# Mutating a nanobody against a YpoC-like protein

The target is the YpoC-like domain-containing protein from *Litchfieldia salsa*.

Target sequence: MLEQETKFKIPSDFFHPLFFSCDANHLLKIEPDIKETLKSSPFIFDIAFISSHTDVLKPWEEQSTFFPLLMELWNDEKKELNALFKIRDRKKVKARMIKALGYYVQFLNWSNGQAVRELKNWQTSISNLNNKPINAVERLEFIIVKPDQYHSFIQLSQLFEESVKQYYKKLALRKK

Starting nanobody, numbered sequentially rather than by an antibody scheme: EVQLVESGGGLVQAGGSLRLSCVASGIDLSKSWMAWYRQPPGNERDWVATIGSRLTFYADSVKGRFTVSRDNAKNTLYLQMNSLEPEDTATYYCWDPRADIWGQGTLVTVSS

Here is the predicted structure of the unmutated complex.
Amino acid sequence: MLEQETKFKIPSDFFHPLFFSCDANHLLKIEPDIKETLKSSPFIFDIAFISSHTDVLKPWEEQSTFFPLLMELWNDEKKELNALFKIRDRKKVKARMIKALGYYVQFLNWSNGQAVRELKNWQTSISNLNNKPINAVERLEFIIVKPDQYHSFIQLSQLFEESVKQYYKKLALRKK
Amino acid sequence: EVQLVESGGGLVQAGGSLRLSCVASGIDLSKSWMAWYRQPPGNERDWVATIGSRLTFYADSVKGRFTVSRDNAKNTLYLQMNSLEPEDTATYYCWDPRADIWGQGTLVTVSS
């Protein structure tokens, strides 16, 4: 019987004020259901890969499986965010925006064929990606600074849509 | 064995409409993310639309004019094309990205 490690500590390179505080000591867990794992444990597949676990799922190698799941999760957050903005619940907006931003950072890196390697120096990491929306770093900085603003939600929605379109356009260029 | 068969193409005047069909066998379309692509004469294949279980995405060039839909009982994918323009002239394909299976295509010609 094979057992795989399903719980992972958050590495210091993933500490970031929005995603994981520097005093975070909880474990991220891989659940049997991949969609629930993506929802409950942000960056878990990236962290598992960085932690030198060779038998982990690599979403950047399984894009046709993982990207529909991320798009569905983003759509669910978009619906919740629309409702939360109408009632002006800024705390719940911020929490949902952080979750949605995590989905986008994963999608963006994975669509470039690579793991999210760190969140500490995310500006440089994203700047070096070959396939990204125009001015992606500046646009993401705006969202990260003010995640609870409606304009940040609109900007994230635009970034997501642009990256999804880029992904499908690039698929058209693959040879049979 | 997976097969995709497109139909419904033909000659139509600008401003007109056509509905394309893609009949699938060997896969369950209700659980698949499917896409429509087109290849204009002498040009590269270009993305048109993608449909999942609850989501649709459209290229900017067709948004508002084209609608992708699915009939799960017939295991058939549809592309409703309205307000057609000569630039929409192309061979249209349905595609399953996970299986990497393309249909044979159906030609749409839009005359001015």
């Amino acid at each position: 019987m094979l057992e795989q490690e399903t719980k992972f500590k958050i590495p210091s390179d993933f500490f970031h004020p929005l995603f994981f505080s520097c005093d975070a000591n909880h474990l991220l867990k891989i659940e049997p259901d991949i969609k629930e794992t993506l929802k409950s444990s942000p960056f878990i597949f990236d962290i598992a890969f960085i932690s030198s676990h060779t038998d982990v799922l690599k979403p950047w190698e399984e894009q046709s499986t993982f990207f529909p799941l991320l798009m569905e999760l983003w759509n669910d957050e978009k619906k919740e965010l629309n409702a939360l903005f109408k009632i002006r619940d800024r705390k719940k907006v911020k929490a949902r925006m952080i979750k949605a931003l995590g989905y986008y950072v994963q999608f963006l890196n994975w669509s470039n064929g690579q793991a999210v390697r760190e969140l500490k120096n995310w500006q440089t990491s994203i700047s070096n990606l070959n396939n990204k929306p125009i001015n992606a770093v500046e646009r993401l900085e705006f969202i990260i600074v003010k995640p609870d603003q409606y304009h940040s939600f609109i900007q994230l929605s635009q970034l997501f849509e642009e990256s999804v379109k880029q992904y499908y356009k690039k698929l058209a260029l693959r040879k049979k | 064995e997976v097969q995709l068969v497109e139909s419904g193409g033909g000659l139509v005047q600008a401003g007109g409409s056509l509905r394309l069909s893609c009949v699938a066998s060997g896969i369950d379309l209700s659980k698949s993310w499917m896409a429509w692509y087109r290849q204009p004469p002498g040009n590269e294949r270009d993305w048109v639309a993608t449909i999942g279980s609850r989501l649709t995405f459209y290229a900017d060039s067709v948004k508002g004019r084209f609608t992708v839909s699915r009939d799960n009982a017939k295991n058939t994918l549809y592309l409703q094309m309205n307000s057609l323009e000569p630039e929409d002239t192309a061979t249209y394909y349905c595609w399953d990205p996970r299986a990497d299976i393309w249909g044979q295509g159906t030609l749409v010609t839009v005359s001015s």

All structures and binding outcomes here are computed, and none was measured.

## 1. p.Phe57Trp + p.Arg98Lys

In the binder, CDR2's Phe57 rests against target Met71 and Val164, while CDR3's Arg98 touches target Ser64. With both replaced, predicted affinity falls sharply. No reliable binding geometry emerges. Tryptophan may be too bulky between these helical target residues, but its effect isn't isolated.

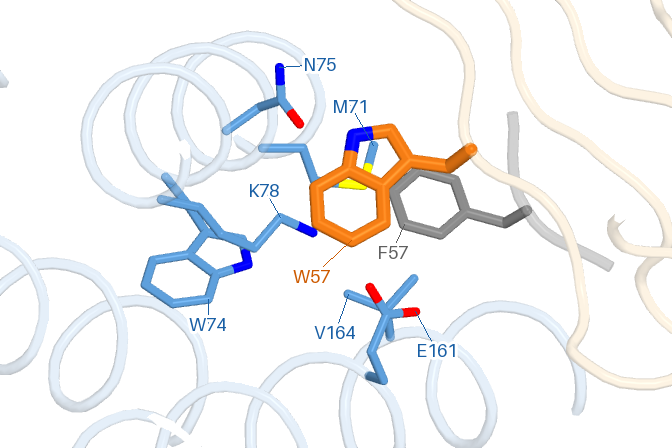
The p.Phe57Trp site near target Met71, Trp74 and Val164, with the old side chain gray, the new one orange and target residues blue. Here and below, any dashes link polar atoms that lie close in one sampled model; some don't hold up in repeat predictions, and the text doesn't count them.

## 2. p.Ser53Arg + p.Pro97Val

Ser53 in CDR2 hydrogen-bonds to target Glu72, and Pro97 in CDR3 grazes target Ser64. This variant is predicted to bind much worse than the starting design. It cannot be placed with confidence, so there are no contacts to explain why.

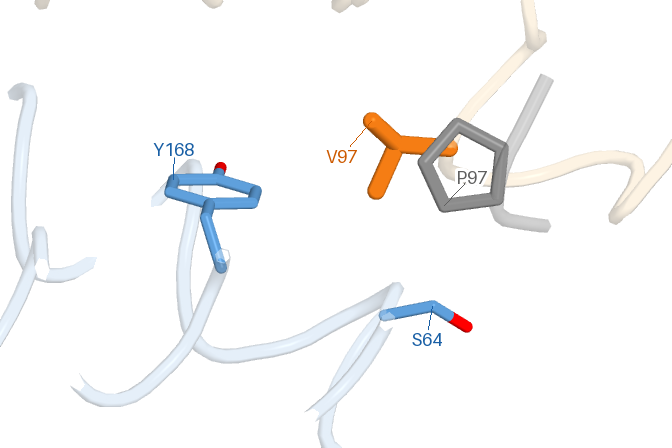
The p.Pro97Val site with target Ser64 and Tyr168.

## 3. p.Thr50Ile + p.Phe57Tyr + p.Asp100Asn

CDR2's Thr50 lies against target Tyr168, binder Phe57 covers target Met71 and Val164, and CDR3's Asp100 forms a salt bridge with target Arg174. The modelled interface deteriorates severely, leaving no dependable pose. Crowding by isoleucine or removal of the aspartate's charge could contribute, though the three mutations can't be separated here.

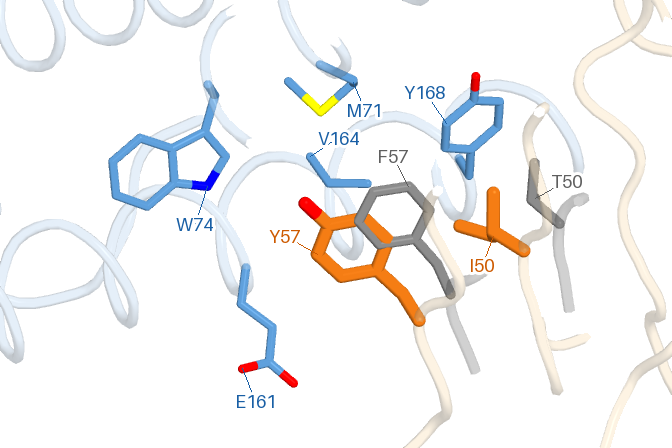
Mutations p.Thr50Ile + p.Phe57Tyr beside target Met71, Val164 and Tyr168.

## 4. p.Thr50Pro + p.Arg54Glu

Binder Thr50 contacts target Tyr168. CDR2's Arg54 pairs with target Asp76 but also sits near the target's positive Lys35 and Lys79. The modelled interaction gets far weaker, and the binder's placement is uncertain. Proline is a plausible culprit, since it lacks a backbone NH and tends to disrupt beta strands.

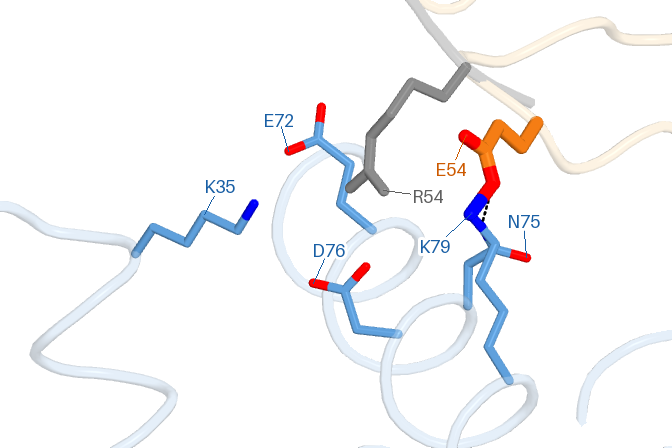
The p.Arg54Glu site among target Lys35, Asp76 and Lys79.

## 5. p.Phe57Tyr + p.Pro97Val + p.Arg98Lys

Binder Phe57 sits on target Met71 and Val164. In CDR3, Arg98 touches target Ser64 and Pro97 only brushes it. Predicted affinity rises, and this variant replaces the starting design as the incumbent.

Binder Tyr57 and Lys98 keep their predecessors' partners, and Val97 adds a faint touch on target Tyr168, although binder Ser53 loses its hydrogen bond. A subtly better fit is possible, but the contacts don't clearly explain the gain. Each mutation appeared earlier in a losing combination, so context matters.

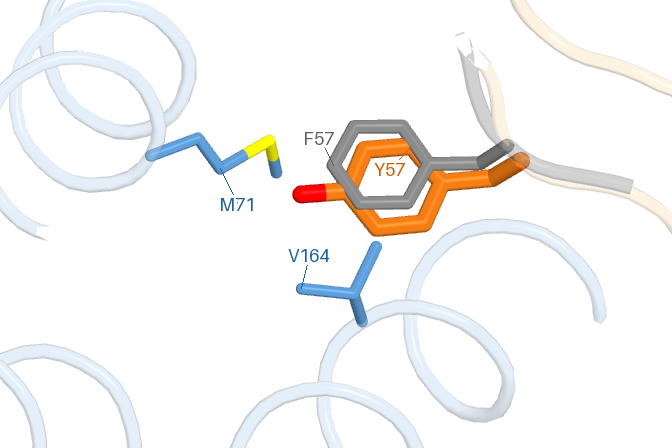
The p.Phe57Tyr site with target Met71 and Val164.

## 6. p.Leu55Ile + p.Tyr57His

CDR2's Leu55 lies along target Met71, Glu72 and Asn75, while binder Tyr57 covers target Met71 and Val164. The pair of mutations is expected to reduce affinity greatly.

Binder Ile55 keeps the same partners. His57 leaves target Met71 and hydrogen-bonds to target Tyr168. Elsewhere in the binder, Ser53 regains its hydrogen bond and Asp100 loses its salt bridge. A smaller, more polar ring probably suits the hydrophobic patch less well.

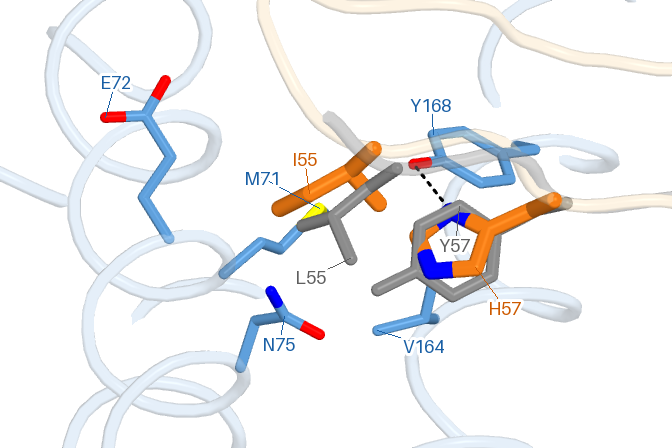
Mutations p.Leu55Ile + p.Tyr57His with target Met71, Asn75, Val164 and Tyr168.

## 7. p.Arg54Lys + p.Leu55Phe + p.Tyr57Ile

Binder Arg54 bridges to target Asp76, and binder Leu55 and Tyr57 both touch target Met71. The variant is predicted to bind worse than the incumbent.

It also docks differently: binder Lys54 meets target Asn135 and Glu138, Phe55 lies against target Glu138, Arg139 and Phe142, and Ile57 touches target His151. The move suggests that this CDR2 no longer matches the original site.

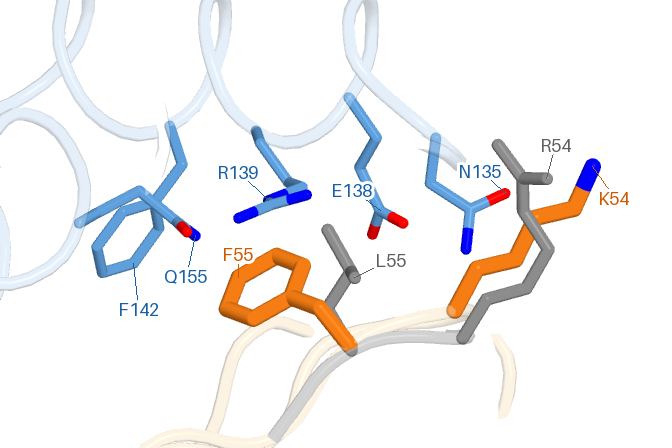
Mutations p.Arg54Lys + p.Leu55Phe near target Asn135, Glu138 and Phe142, with the old binder overlaid on the new pose.

## 8. p.Arg54Lys + p.Lys98Arg

These swaps preserve charge at binder Arg54, which pairs with target Asp76, and binder Lys98, which touches target Ser64. The modelled interaction gets weaker.

Binder Lys54 finds no lasting partner, and Arg98 only skims target Ser64, Thr65, Pro68 and Leu69. The lost salt bridge may outweigh a new hydrogen bond from CDR1's Trp33 to target Glu72.

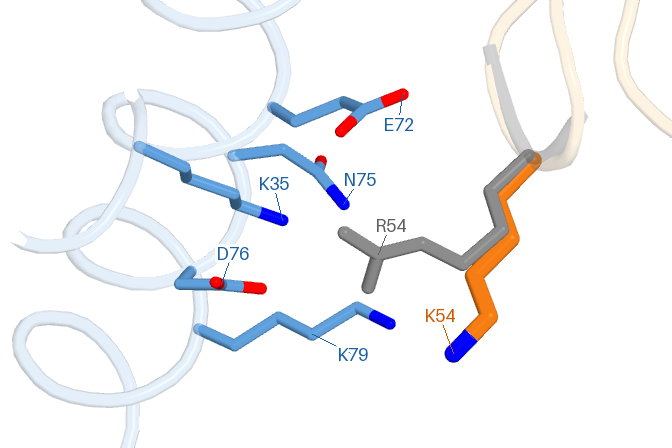
The p.Arg54Lys site with target Lys35, Asp76 and Lys79.

## 9. p.Met34Leu + p.Tyr57Ile + p.Val97Pro

CDR1's Met34 makes no consistent target contact. Binder Tyr57 covers target Met71 and Val164, and Val97 brushes target Ser64 and Tyr168. Predicted affinity falls steeply.

Binder Ile57 reaches only target Val164, Pro97 no longer touches target Tyr168, and Lys98 comes off target Ser64. Reduced packing, including loss of the aromatic ring, is a likely cause.

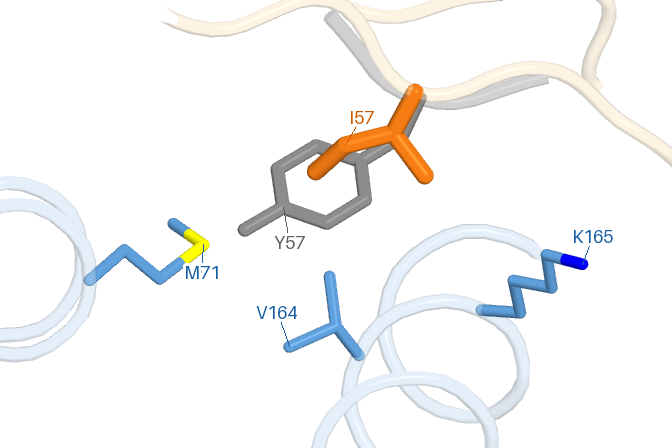
The p.Tyr57Ile site beside target Met71, Val164 and Lys165.

## 10. p.Met34Asn + p.Tyr57Ile + p.Lys98Arg

Binder Met34 has no regular target partner, whereas Tyr57 contacts target Met71 and Val164, and Lys98 contacts target Ser64. The modelled interface deteriorates badly, with no trustworthy pose. Besides the missing ring, a polar asparagine may unsettle a position that usually faces the nanobody's core.

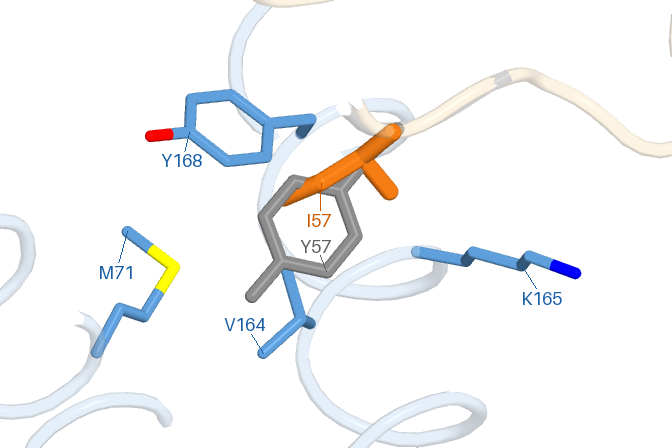
The p.Tyr57Ile site with target Met71, Val164 and Tyr168.

## 11. p.Arg54Gln + p.Leu55Glu + p.Tyr58Asp

Binder Arg54 pairs with target Asp76, Leu55 lies along target Met71, Glu72 and Asn75, and CDR2's Tyr58 grazes target Lys165. Predicted affinity is essentially unchanged, so the incumbent stays.

Binder Gln54, Glu55 and Trp33 hydrogen-bond to target Lys79, Asn75 and Glu72, respectively, while binder Asp58 remains marginal. These polar gains may offset the lost salt bridge and reduced packing at binder positions 55 and 98.

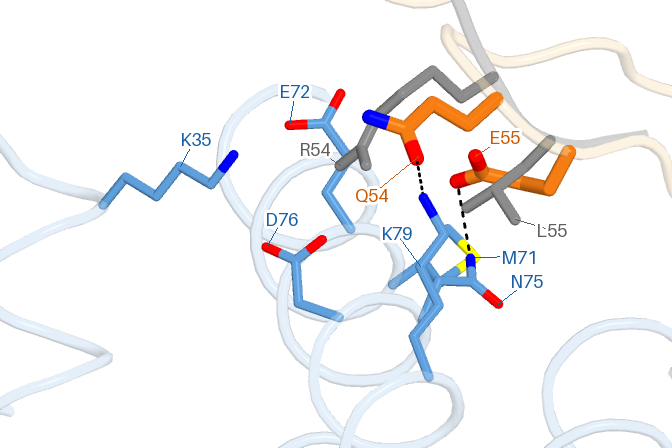
Mutations p.Arg54Gln + p.Leu55Glu near target Asn75, Asp76 and Lys79.

## 12. p.Leu55Arg + p.Tyr57Arg

Binder Leu55 and Tyr57 share target Met71, with the tyrosine also reaching target Val164. The double arginine variant is predicted to bind far worse, and no convincing pose is found. Long, positive side chains probably fit poorly on a hydrophobic patch flanked by target Lys78 and Lys165.

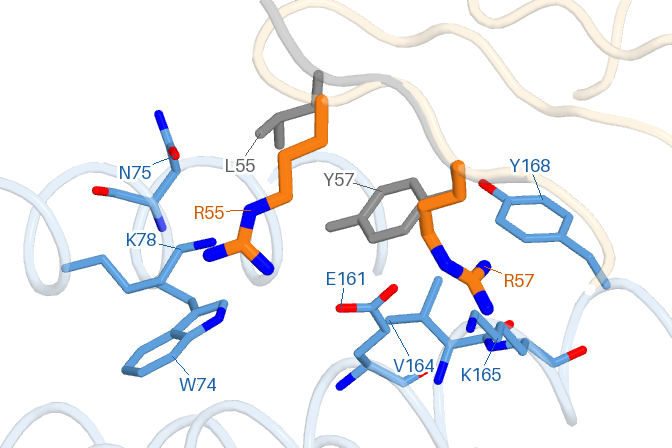
Mutations p.Leu55Arg + p.Tyr57Arg, overlaid on the earlier design's pose, near target Lys78, Val164 and Lys165.

## 13. p.Arg54Asp + p.Trp95Asp

Binder Arg54 bridges to target Asp76 while lying close to target Lys35 and Lys79. CDR3's Trp95 rests on target Leu171 and Arg174. The modelled interface improves greatly, making this the new incumbent.

Binder Asp54 forms a salt bridge with target Lys79 and a hydrogen bond with target Asn75, and binder Trp33 and Ser53 both hydrogen-bond to target Glu72. Binder Asp95 has no steady partner, Tyr37 loses its bond to the backbone of target Tyr168, and Lys98 leaves target Ser64. Turning repulsion into attraction at position 54 plausibly helps, but neither mutation is tested alone.

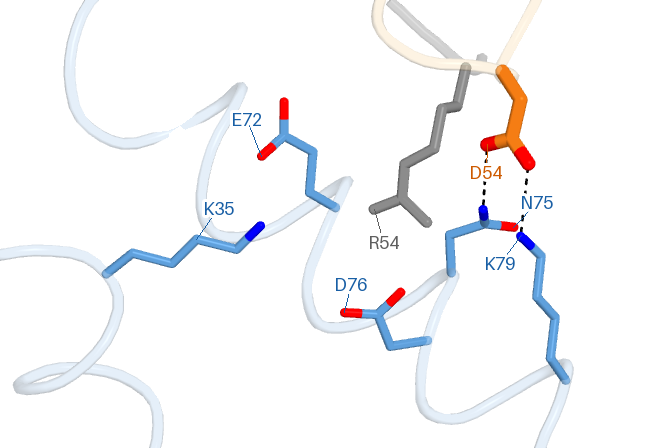
The p.Arg54Asp site with target Lys35, Asn75 and Lys79.

## 14. p.Ser53Arg + p.Leu55Glu

In the incumbent, binder Ser53 hydrogen-bonds to target Glu72, and Leu55 touches target Met71 and Asn75. Together the mutations are expected to enhance affinity, and both carry forward.

Binder Arg53 bonds to the backbone of target Glu72 and forms a salt bridge with target Asp76, despite target Lys35 nearby. Binder Glu55 hydrogen-bonds to target Asn75. Arg53 now has acidic neighbours, whereas in variant 2 it adjoined another arginine, which may explain the different result.

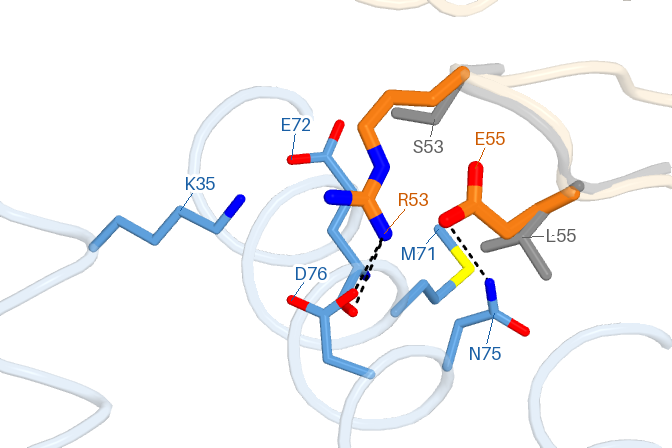
Mutations p.Ser53Arg + p.Leu55Glu with target Glu72, Asn75 and Asp76.

## 15. p.Glu55Pro + p.Asp95Ile

Binder Glu55 hydrogen-bonds to target Asn75, and in this incumbent Asp95 pairs with target Lys176. The modelled interaction gets much weaker.

Binder Pro55 touches target Asn75 without the hydrogen bond, and Ile95 has no lasting contact. Binder Arg53 loses target Glu72 and Asp76, although framework Tyr37 recovers its hydrogen bond. Proline may distort CDR2, compounding the lost salt bridge in CDR3.

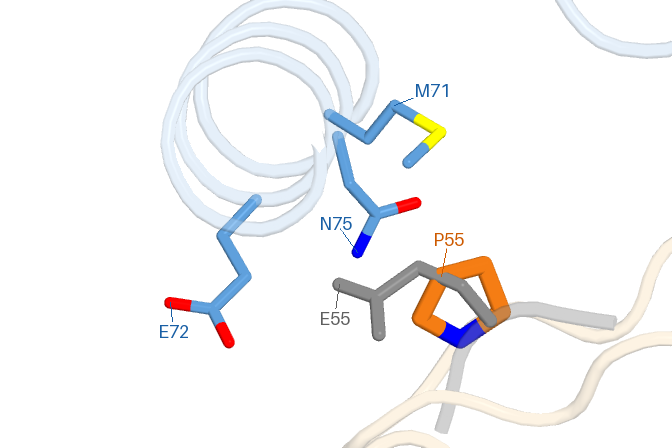
The p.Glu55Pro site beside target Met71, Glu72 and Asn75.

## What the predictions favor

The best design is variant 14, predicted to bind far better than the start. It carries p.Ser53Arg + p.Arg54Asp + p.Leu55Glu + p.Phe57Tyr + p.Trp95Asp + p.Pro97Val + p.Arg98Lys.

Final sequence: EVQLVESGGGLVQAGGSLRLSCVASGIDLSKSWMAWYRQPPGNERDWVATIGRDETYYADSVKGRFTVSRDNAKNTLYLQMNSLEPEDTATYYCDDVKADIWGQGTLVTVSS

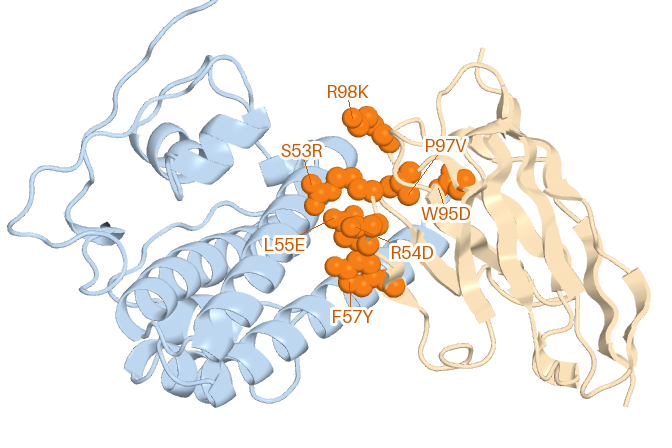
The final complex, with the target pale blue, the binder pale orange and mutated side chains as orange spheres.

The predictions favor aromatic packing on the target's helices. Binder Trp33 covers target Pro68, Met71 and Glu72, and framework Trp47 lies on target Lys165, Tyr168 and Lys169, though neither tryptophan is varied. Binder Tyr57 ends up against target Glu161 and Val164, while the smaller Thr50 and Val97 meet target Tyr168.

Around that packing, they favor matched polar groups. Binder Arg53, Asp54 and Glu55 face target Asp76, Lys79 and Asn75, respectively. Binder Asp95 and Asp100 pair with target Lys176, and framework Asp60 and Lys63 pair with target Lys165 and Glu161.

They disfavor combinations that put tryptophan, histidine, isoleucine or arginine at binder position 57, replace Thr50 or Met34, or put proline at 55. Every variant changes several residues, so these preferences are inferences that may depend on the neighbouring sequence.